Our starting design was an antibody Fv directed at CutA, the divalent-cation tolerance protein of Thermus thermophilus.

Target: MEEVVLITVPSEEVARTIAKALVEERLAACVNIVPGLTSIYRWQGEVVEDQELLLLVKTTTHAFPKLKERVKALHPYTVPEIVALPIAEGNREYLDWLRENTG

Starting design: VH: EVQLVESGAEVKKPGSSVKVSCKASGDTFNQHVISWVRQAPGQGLEWMGGIFPLVDYTNYAQKFQGRVTITADESTSTAYMELSSLRSEDTAVYYCARSFRADDDDSYRRQAMAVWGQGTTVTVSS VL: QSALTQPASVSGSLGQSVTISCTGSSSMSLIYIYVSWYQQHPGKAPNLMIYDSNRASGVSNRFSGSKSGNTASLTISGLQAEDEADYYCSSGSLKGPTVFGGGTKLTVL

This is the structural model for those sequences.
Amino acid sequence: MEEVVLITVPSEEVARTIAKALVEERLAACVNIVPGLTSIYRWQGEVVEDQELLLLVKTTTHAFPKLKERVKALHPYTVPEIVALPIAEGNREYLDWLRENTG
Amino acid sequence: EVQLVESGAEVKKPGSSVKVSCKASGDTFNQHVISWVRQAPGQGLEWMGGIFPLVDYTNYAQKFQGRVTITADESTSTAYMELSSLRSEDTAVYYCARSFRADDDDSYRRQAMAVWGQGTTVTVSS
Amino acid sequence: QSALTQPASVSGSLGQSVTISCTGSSSMSLIYIYVSWYQQHPGKAPNLMIYDSNRASGVSNRFSGSKSGNTASLTISGLQAEDEADYYCSSGSLKGPTVFGGGTKLTVL
Repeated sequence: MEEVVLITVPSEEVARTIAKALVEERLAACVNIVPGLTSIYRWQGEVVEDQELLLLVKTTTHAFPKLKERVKALHPYTVPEIVALPIAEGNREYLDWLRENTG
Repeated sequence: EVQLVESGAEVKKPGSSVKVSCKASGDTFNQHVISWVRQAPGQGLEWMGGIFPLVDYTNYAQKFQGRVTITADESTSTAYMELSSLRSEDTAVYYCARSFRADDDDSYRRQAMAVWGQGTTVTVSS
Repeated sequence: QSALTQPASVSGSLGQSVTISCTGSSSMSLIYIYVSWYQQHPGKAPNLMIYDSNRASGVSNRFSGSKSGNTASLTISGLQAEDEADYYCSSGSLKGPTVFGGGTKLTVL
């Protein structure tokens, strides 16, 4: 099953390192790096605000366990956000390409 | 066995800067977080910041933001901490410390400071 | 001033057990973060003793770490004279800096 995995990262350097590793190792077919993410959350009794980037990772359910391990090894956060969403529908030719380039 | 060897003691004047080095032995330098921790005389431990060279990521304690710069040179397996605009309150022992290797989903290993240098005494006096 | 609260001192007799606490702020939860413990003898660098609930390599099984709610605990059983030292807890945030507790001086009587 095809998935989009959402990963937040603290900098472009971290984003590029993770994205390149995932594509090179065929753990993802494609990674979009989206700058300009403002994250607002509660931590230690305060509302904190961070500037981050978002990775949109195109992959498969089969690849996800190894993808998660690889991201955790590269990600500087203690508890990185790594969340998979199933792709309900898509352009078939694109999804075929995604599967062919993952695994 | 991994060892961290820090540069020698420094005596500095207020307003100057100090740069302490921390050379790590062994392989896999860029796969560990290198942290800097200081301890003023008679005081507790204070985390200053850390670097994860594999992804070129540096994080600082808010208290030191703007005064501290942490860098790493992978070719020499050496981390550096530079503290600027020194004050008498910056007189302390400065330790470097290294995490376990970052290699799986046991991220708490990256947070633990598994190996410590013996410390660098920095004295700030006029 | 530390976000992690430790007692300033604890004491115990040879052969007894002691527990050193490390408490987050009222709004801080330790459920999803890791707590580590360090031992420091005078004039020496700290040594890692416990990370999460694991003992570091070479650390006696007399040392154990646990966590309940917003309080982490280091328990030392069978106290020996060499256990007399300062003990620090530390915790990392989800994305941010590491902090140390204020430290606890253990005296062995």

Residues were numbered sequentially along each chain, without an antibody numbering scheme. Every structure and change in binding described here was a computational prediction, and none was observed experimentally.

In CDR-H2, heavy-chain F52, L54, V55 and Y57 covered a largely nonpolar patch formed by the target's P10, V14, T17, L74 and P76. In CDR-H3, heavy-chain R110 hydrogen-bonded to the target backbone at K72 and H75. CDR-L1 lay against target Q44, while light-chain S93, L94 and K95, in CDR-L3, met the target's Y41, W43, E52 and the loop from Y77 to V79.

## Mutant 1

Heavy-chain D56N+R110K with light-chain S29D+Y34F ranked better than the start and became the current lead. Heavy-chain D56 had only grazed target E13, whereas N56 hydrogen-bonded to it, plausibly because a neutral amide suits a neighbouring carboxylate better than another acid does. Light-chain D29 gained contact with target W43, while heavy-chain K110 and light-chain F34 kept their predecessors' contacts. No single substitution could take the credit.

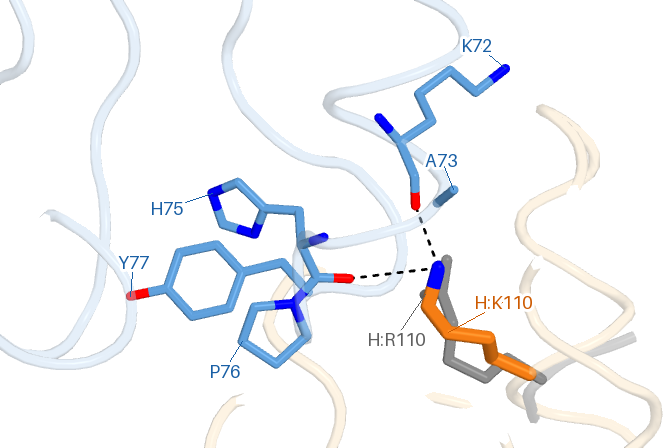
Heavy-chain R110K, with the old side chain in gray, the new one in orange, and target K72, A73, H75, P76 and Y77 in blue. Only one of the repeated predictions is pictured each time, with dashes for its possible hydrogen bonds; the text goes by what most predictions agree on, which may be fewer bonds.

## Mutant 2

Light-chain S93G+L94F ranked about the same as the current lead and was not kept. Glycine gave up most of serine's contact with target W43 and T78. Phenylalanine lost W43 but preserved the backbone hydrogen bonds to target T78 and V79, which may explain why the pair was tolerated.

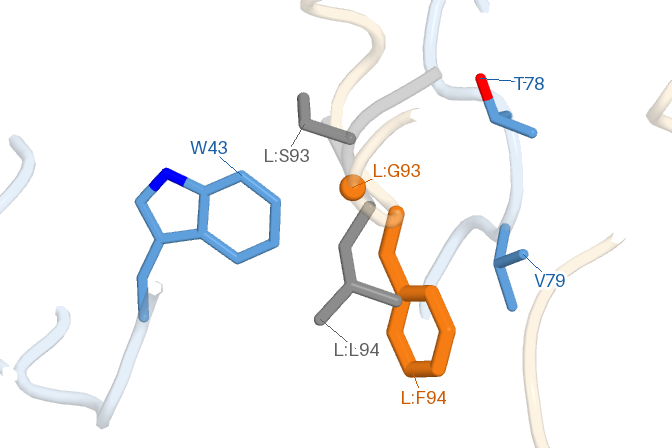
Light-chain S93G+L94F beside target W43, T78 and V79.

## Mutant 3

For heavy-chain F52L+K110R with light-chain L94G, the predicted effect was negative. The smaller heavy-chain L52 still touched target P76 but no longer reached L74. Light-chain G94 kept its backbone bonds but had no side chain to lay against target W43 and V79. That lost nonpolar contact may have outweighed the bond heavy-chain R110 added to the backbone of target A73.

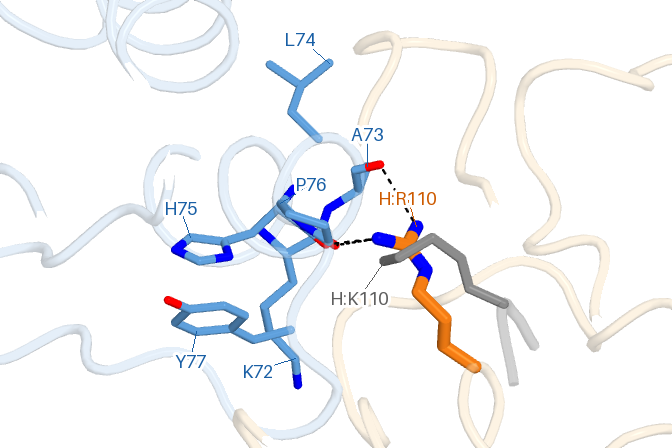
Heavy-chain K110R and the target stretch from K72 to Y77.

## Mutant 4

Heavy-chain N56K with light-chain F34S left the ranking essentially unchanged, so the current lead stayed. Lysine rested against target E13 but lost asparagine's hydrogen bond and formed no salt bridge, despite its opposite charge. Serine gave up the ring's contact with target T78. Neither interaction appeared indispensable, although the two substitutions could have offset each other.

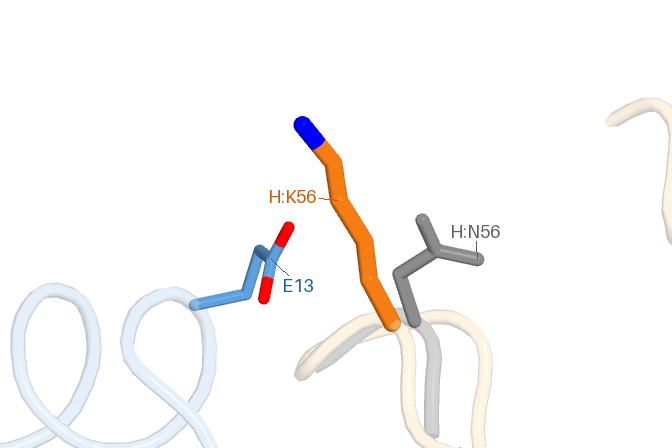
Heavy-chain N56K next to target E13.

## Mutant 5

The mutant carrying heavy-chain K110R+Q111N and light-chain F34Y was expected to be a weaker binder. Arginine added a hydrogen bond to the backbone of target Y77, asparagine traded packing against target T78 for a hydrogen bond, and tyrosine touched T78 as phenylalanine had. Elsewhere, light-chain L94 lost its backbone bond to target V79. The new polar contacts apparently did not repay those losses.

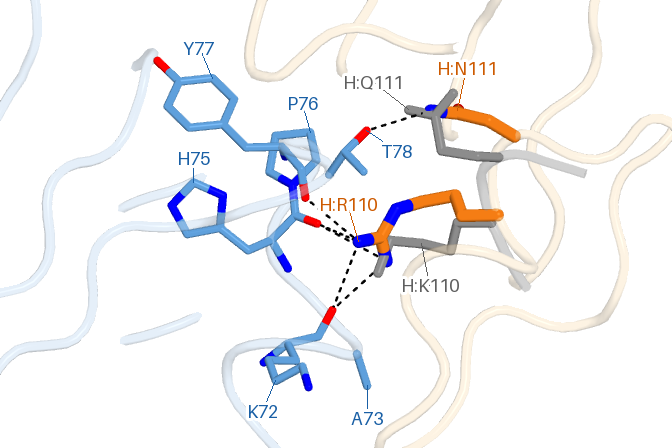
Heavy-chain K110R+Q111N near target K72, H75, Y77 and T78.

## Mutant 6

Heavy-chain D104S+K110R with light-chain S93D+L94G ranked worse. Heavy-chain position 104 had little contact to lose, and heavy-chain R110 again reached the backbone of target Y77. Light-chain D93 hydrogen-bonded to target Y41, but the neighbouring glycine again surrendered the packing against target W43 and V79. CDR-H2 also lost contact with target T17 and L74, so thinner packing by both chains was a plausible cause.

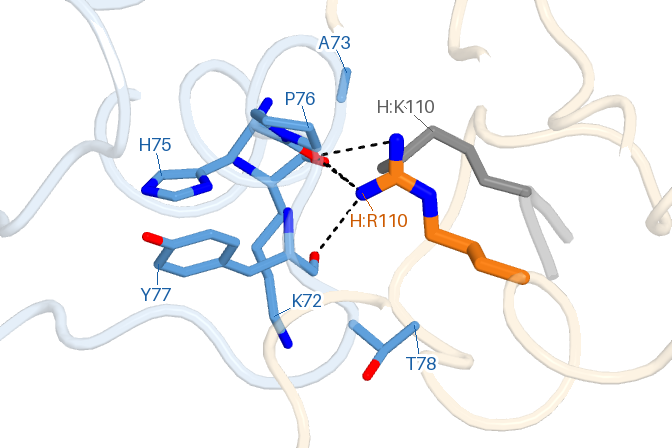
Heavy-chain K110R among target K72, H75, Y77 and T78.

## Mutant 7

With light-chain S26Y+S93F+K95Y, the predicted effect was strongly negative. In the current lead, the serines had contacted target Q44, G45, W43 and T78, and the lysine had lain against target Y41 and Y77 while forming salt bridges with D50 and E52. The mutant could not be placed reliably, so its contacts were unknown. Crowding by three aromatic rings and loss of the positive charge were only possible explanations.

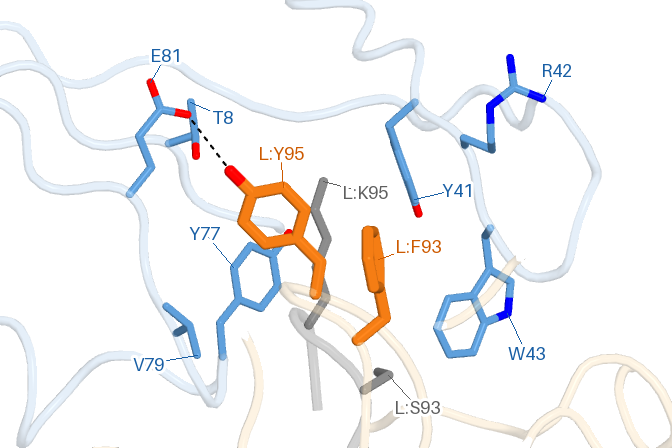
Light-chain S93F+K95Y with target residues including Y41, W43, Y77 and V79.

## Mutant 8

Light-chain M28Y+G92N+S93D was expected to be a stronger binder and became the current lead. Light-chain D93 kept serine's contacts and added a hydrogen bond to target W43, whose indole NH is a natural partner for a carboxylate. Light-chain N92 settled against target T78, and the backbone of light-chain G96 gained a bond to that same residue. Light-chain Y28 made no lasting contact in this model, which pointed tentatively to CDR-L3 as the source of the gain.

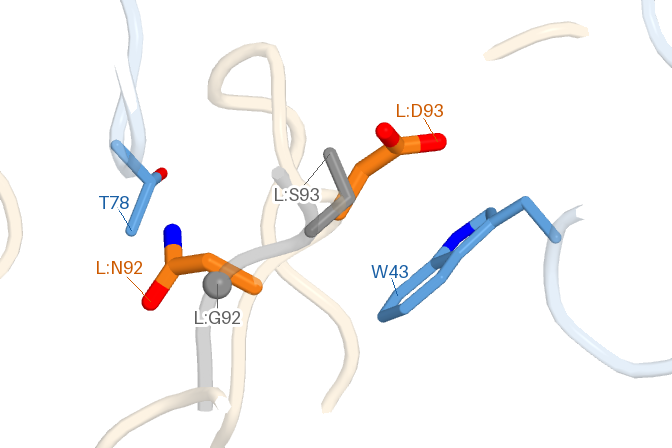
Light-chain G92N+S93D beside target W43 and T78.

## Mutant 9

Heavy-chain S107P with light-chain L94M had a positive predicted effect, and both substitutions were carried forward. Proline gave up serine's hydrogen bond to the backbone of target T78, while methionine reproduced leucine's contacts with target W43, T78 and V79. The contacts therefore did not explain the gain. Proline may have stiffened CDR-H3, or the flexible methionine may have fitted more comfortably.

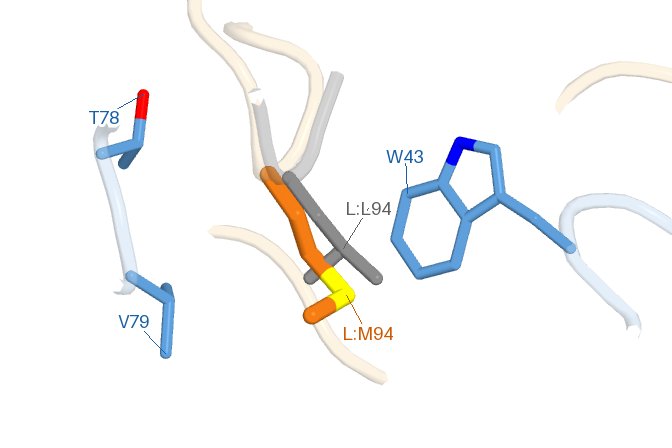
Light-chain L94M with target W43, T78 and V79.

## Mutant 10

Light-chain D29H+F34N+D93L ranked worse than the current lead. Light-chain position 29 had no stable contact before or after. Asparagine lost the ring's contact with target T78, and leucine stayed against target W43 but could not hydrogen-bond to it. Those losses, along with reduced CDR-H2 packing, seemed to outweigh new CDR-H3 contacts at target K72 and A73.

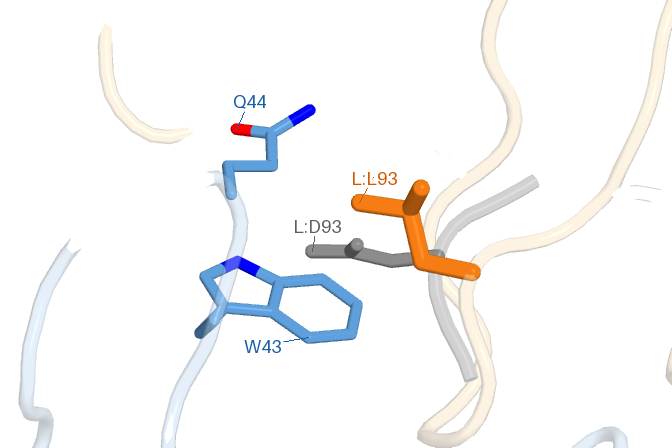
Light-chain D93L near target W43 and Q44.

## Mutant 11

A much weaker binder was predicted from heavy-chain F52L+N56D with light-chain Y28I+D93G. Heavy-chain L52 again fell short of target L74, and heavy-chain D56 replaced a hydrogen bond with a like charge beside target E13. Light-chain Y28, which lay against target Q44 in the current lead, gave way to an isoleucine that only brushed it, and the glycine lost target W43. The damage was probably cumulative.

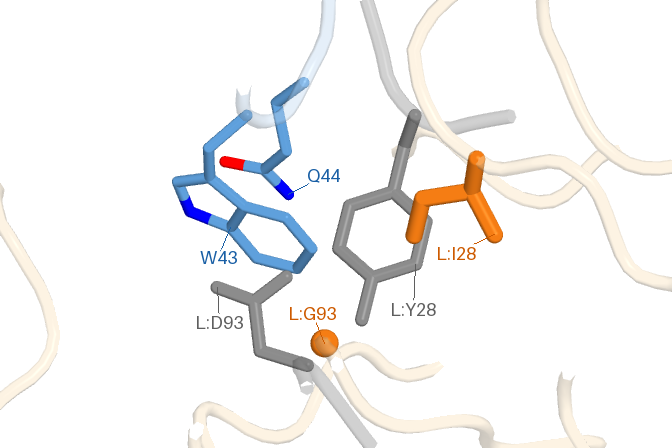
Light-chain Y28I+D93G alongside target W43 and Q44.

## Mutant 12

The predicted effect of light-chain D93G+M94L was negative. Leucine made the same contacts as methionine, whereas glycine kept the backbone bond to target T78 but lost both packing and hydrogen bonding with W43. That suggested the aspartate mattered, although the return to leucine could also have contributed.

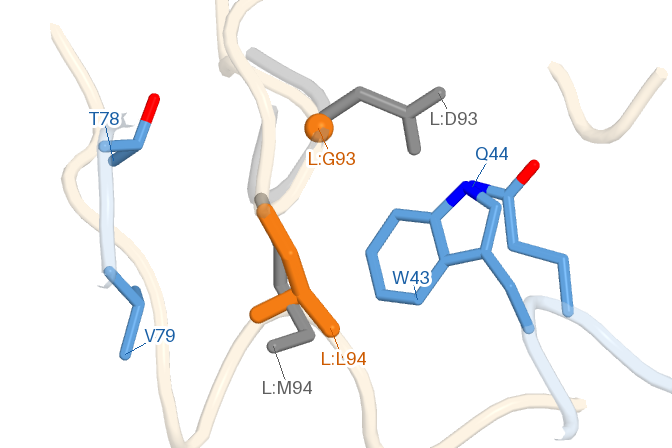
Light-chain D93G+M94L with target W43, Q44, T78 and V79.

## Mutant 13

Heavy-chain L54I+R101K+D104S with light-chain Y28L ranked worse. Isoleucine preserved the contact with target L74, and heavy-chain positions 101 and 104 had little or no contact either way. Light-chain L28, however, lost target Q44, light-chain D93 lost its bond to target W43, and heavy-chain D105 came near the like-charged target E69. Some of the cost may thus have arisen away from the substitutions themselves.

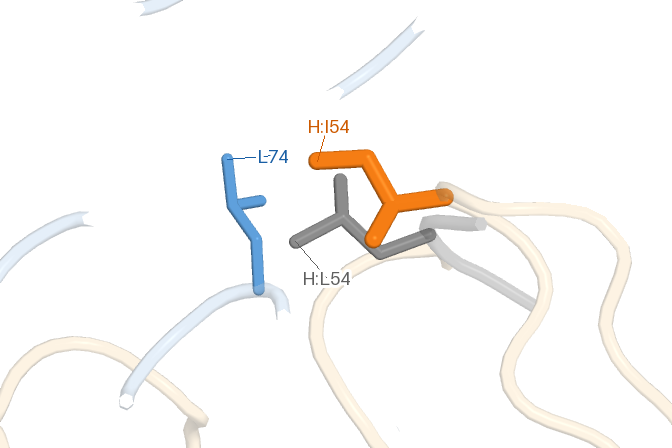
Heavy-chain L54I next to target L74.

## Mutant 14

Light-chain Y28H+I33N ranked far worse. Histidine exchanged tyrosine's packing against target Q44 for a hydrogen bond from its own backbone. Isoleucine had rested against target W43, which the polar asparagine hardly reached. Uncovering that tryptophan was a plausible cause, though neither substitution was tested alone.

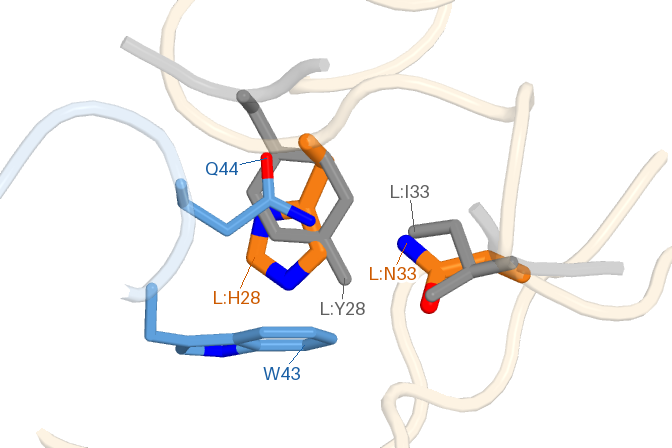
Light-chain Y28H+I33N beside target W43 and Q44.

## The final design and its lessons

The best design overall was mutant 9, which ranked far better than the start. It carried heavy-chain D56N+S107P+R110K and light-chain M28Y+S29D+Y34F+G92N+S93D+L94M.

Final design: VH: EVQLVESGAEVKKPGSSVKVSCKASGDTFNQHVISWVRQAPGQGLEWMGGIFPLVNYTNYAQKFQGRVTITADESTSTAYMELSSLRSEDTAVYYCARSFRADDDDPYRKQAMAVWGQGTTVTVSS VL: QSALTQPASVSGSLGQSVTISCTGSSSYDLIYIFVSWYQQHPGKAPNLMIYDSNRASGVSNRFSGSKSGNTASLTISGLQAEDEADYYCSSNDMKGPTVFGGGTKLTVL

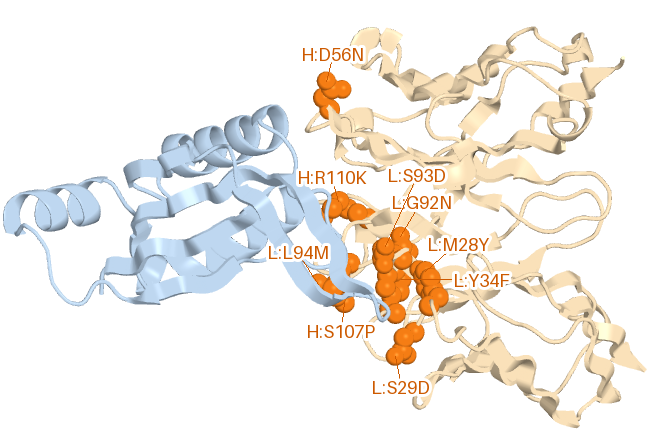
The whole final complex, with the target in pale blue, the binder in pale orange, and side chains that differ from the start as orange spheres.

The final interface was modelled with moderate confidence, and substitutions always came in groups, so the lessons for individual positions remained inferences.

On the heavy chain, the predictions favored hydrophobic F52, L54, V55 and Y57 over the target patch around V14, L74 and P76. They also favored a neutral hydrogen-bonding residue at position 56, facing target E13, and lysine at 110, against the backbone of target K72 and H75. Every mutant that restored arginine there ranked worse despite extra hydrogen bonding.

On the light chain, they favored surrounding target W43 with nonpolar I33 and M94 and a hydrogen-bond acceptor, D93, while the backbone at position 94 paired with target T78 and V79. Aromatic light-chain Y28 suited target Q44, and positively charged light-chain K95 suited target D50 and E52.

The predictions argued against an acid facing target E13, a smaller residue at heavy-chain 52, glycine in place of light-chain D93 or at light-chain 94, and several new aromatic rings at once in the light-chain loops. Above all, they disfavored trading close packing for additional hydrogen bonds.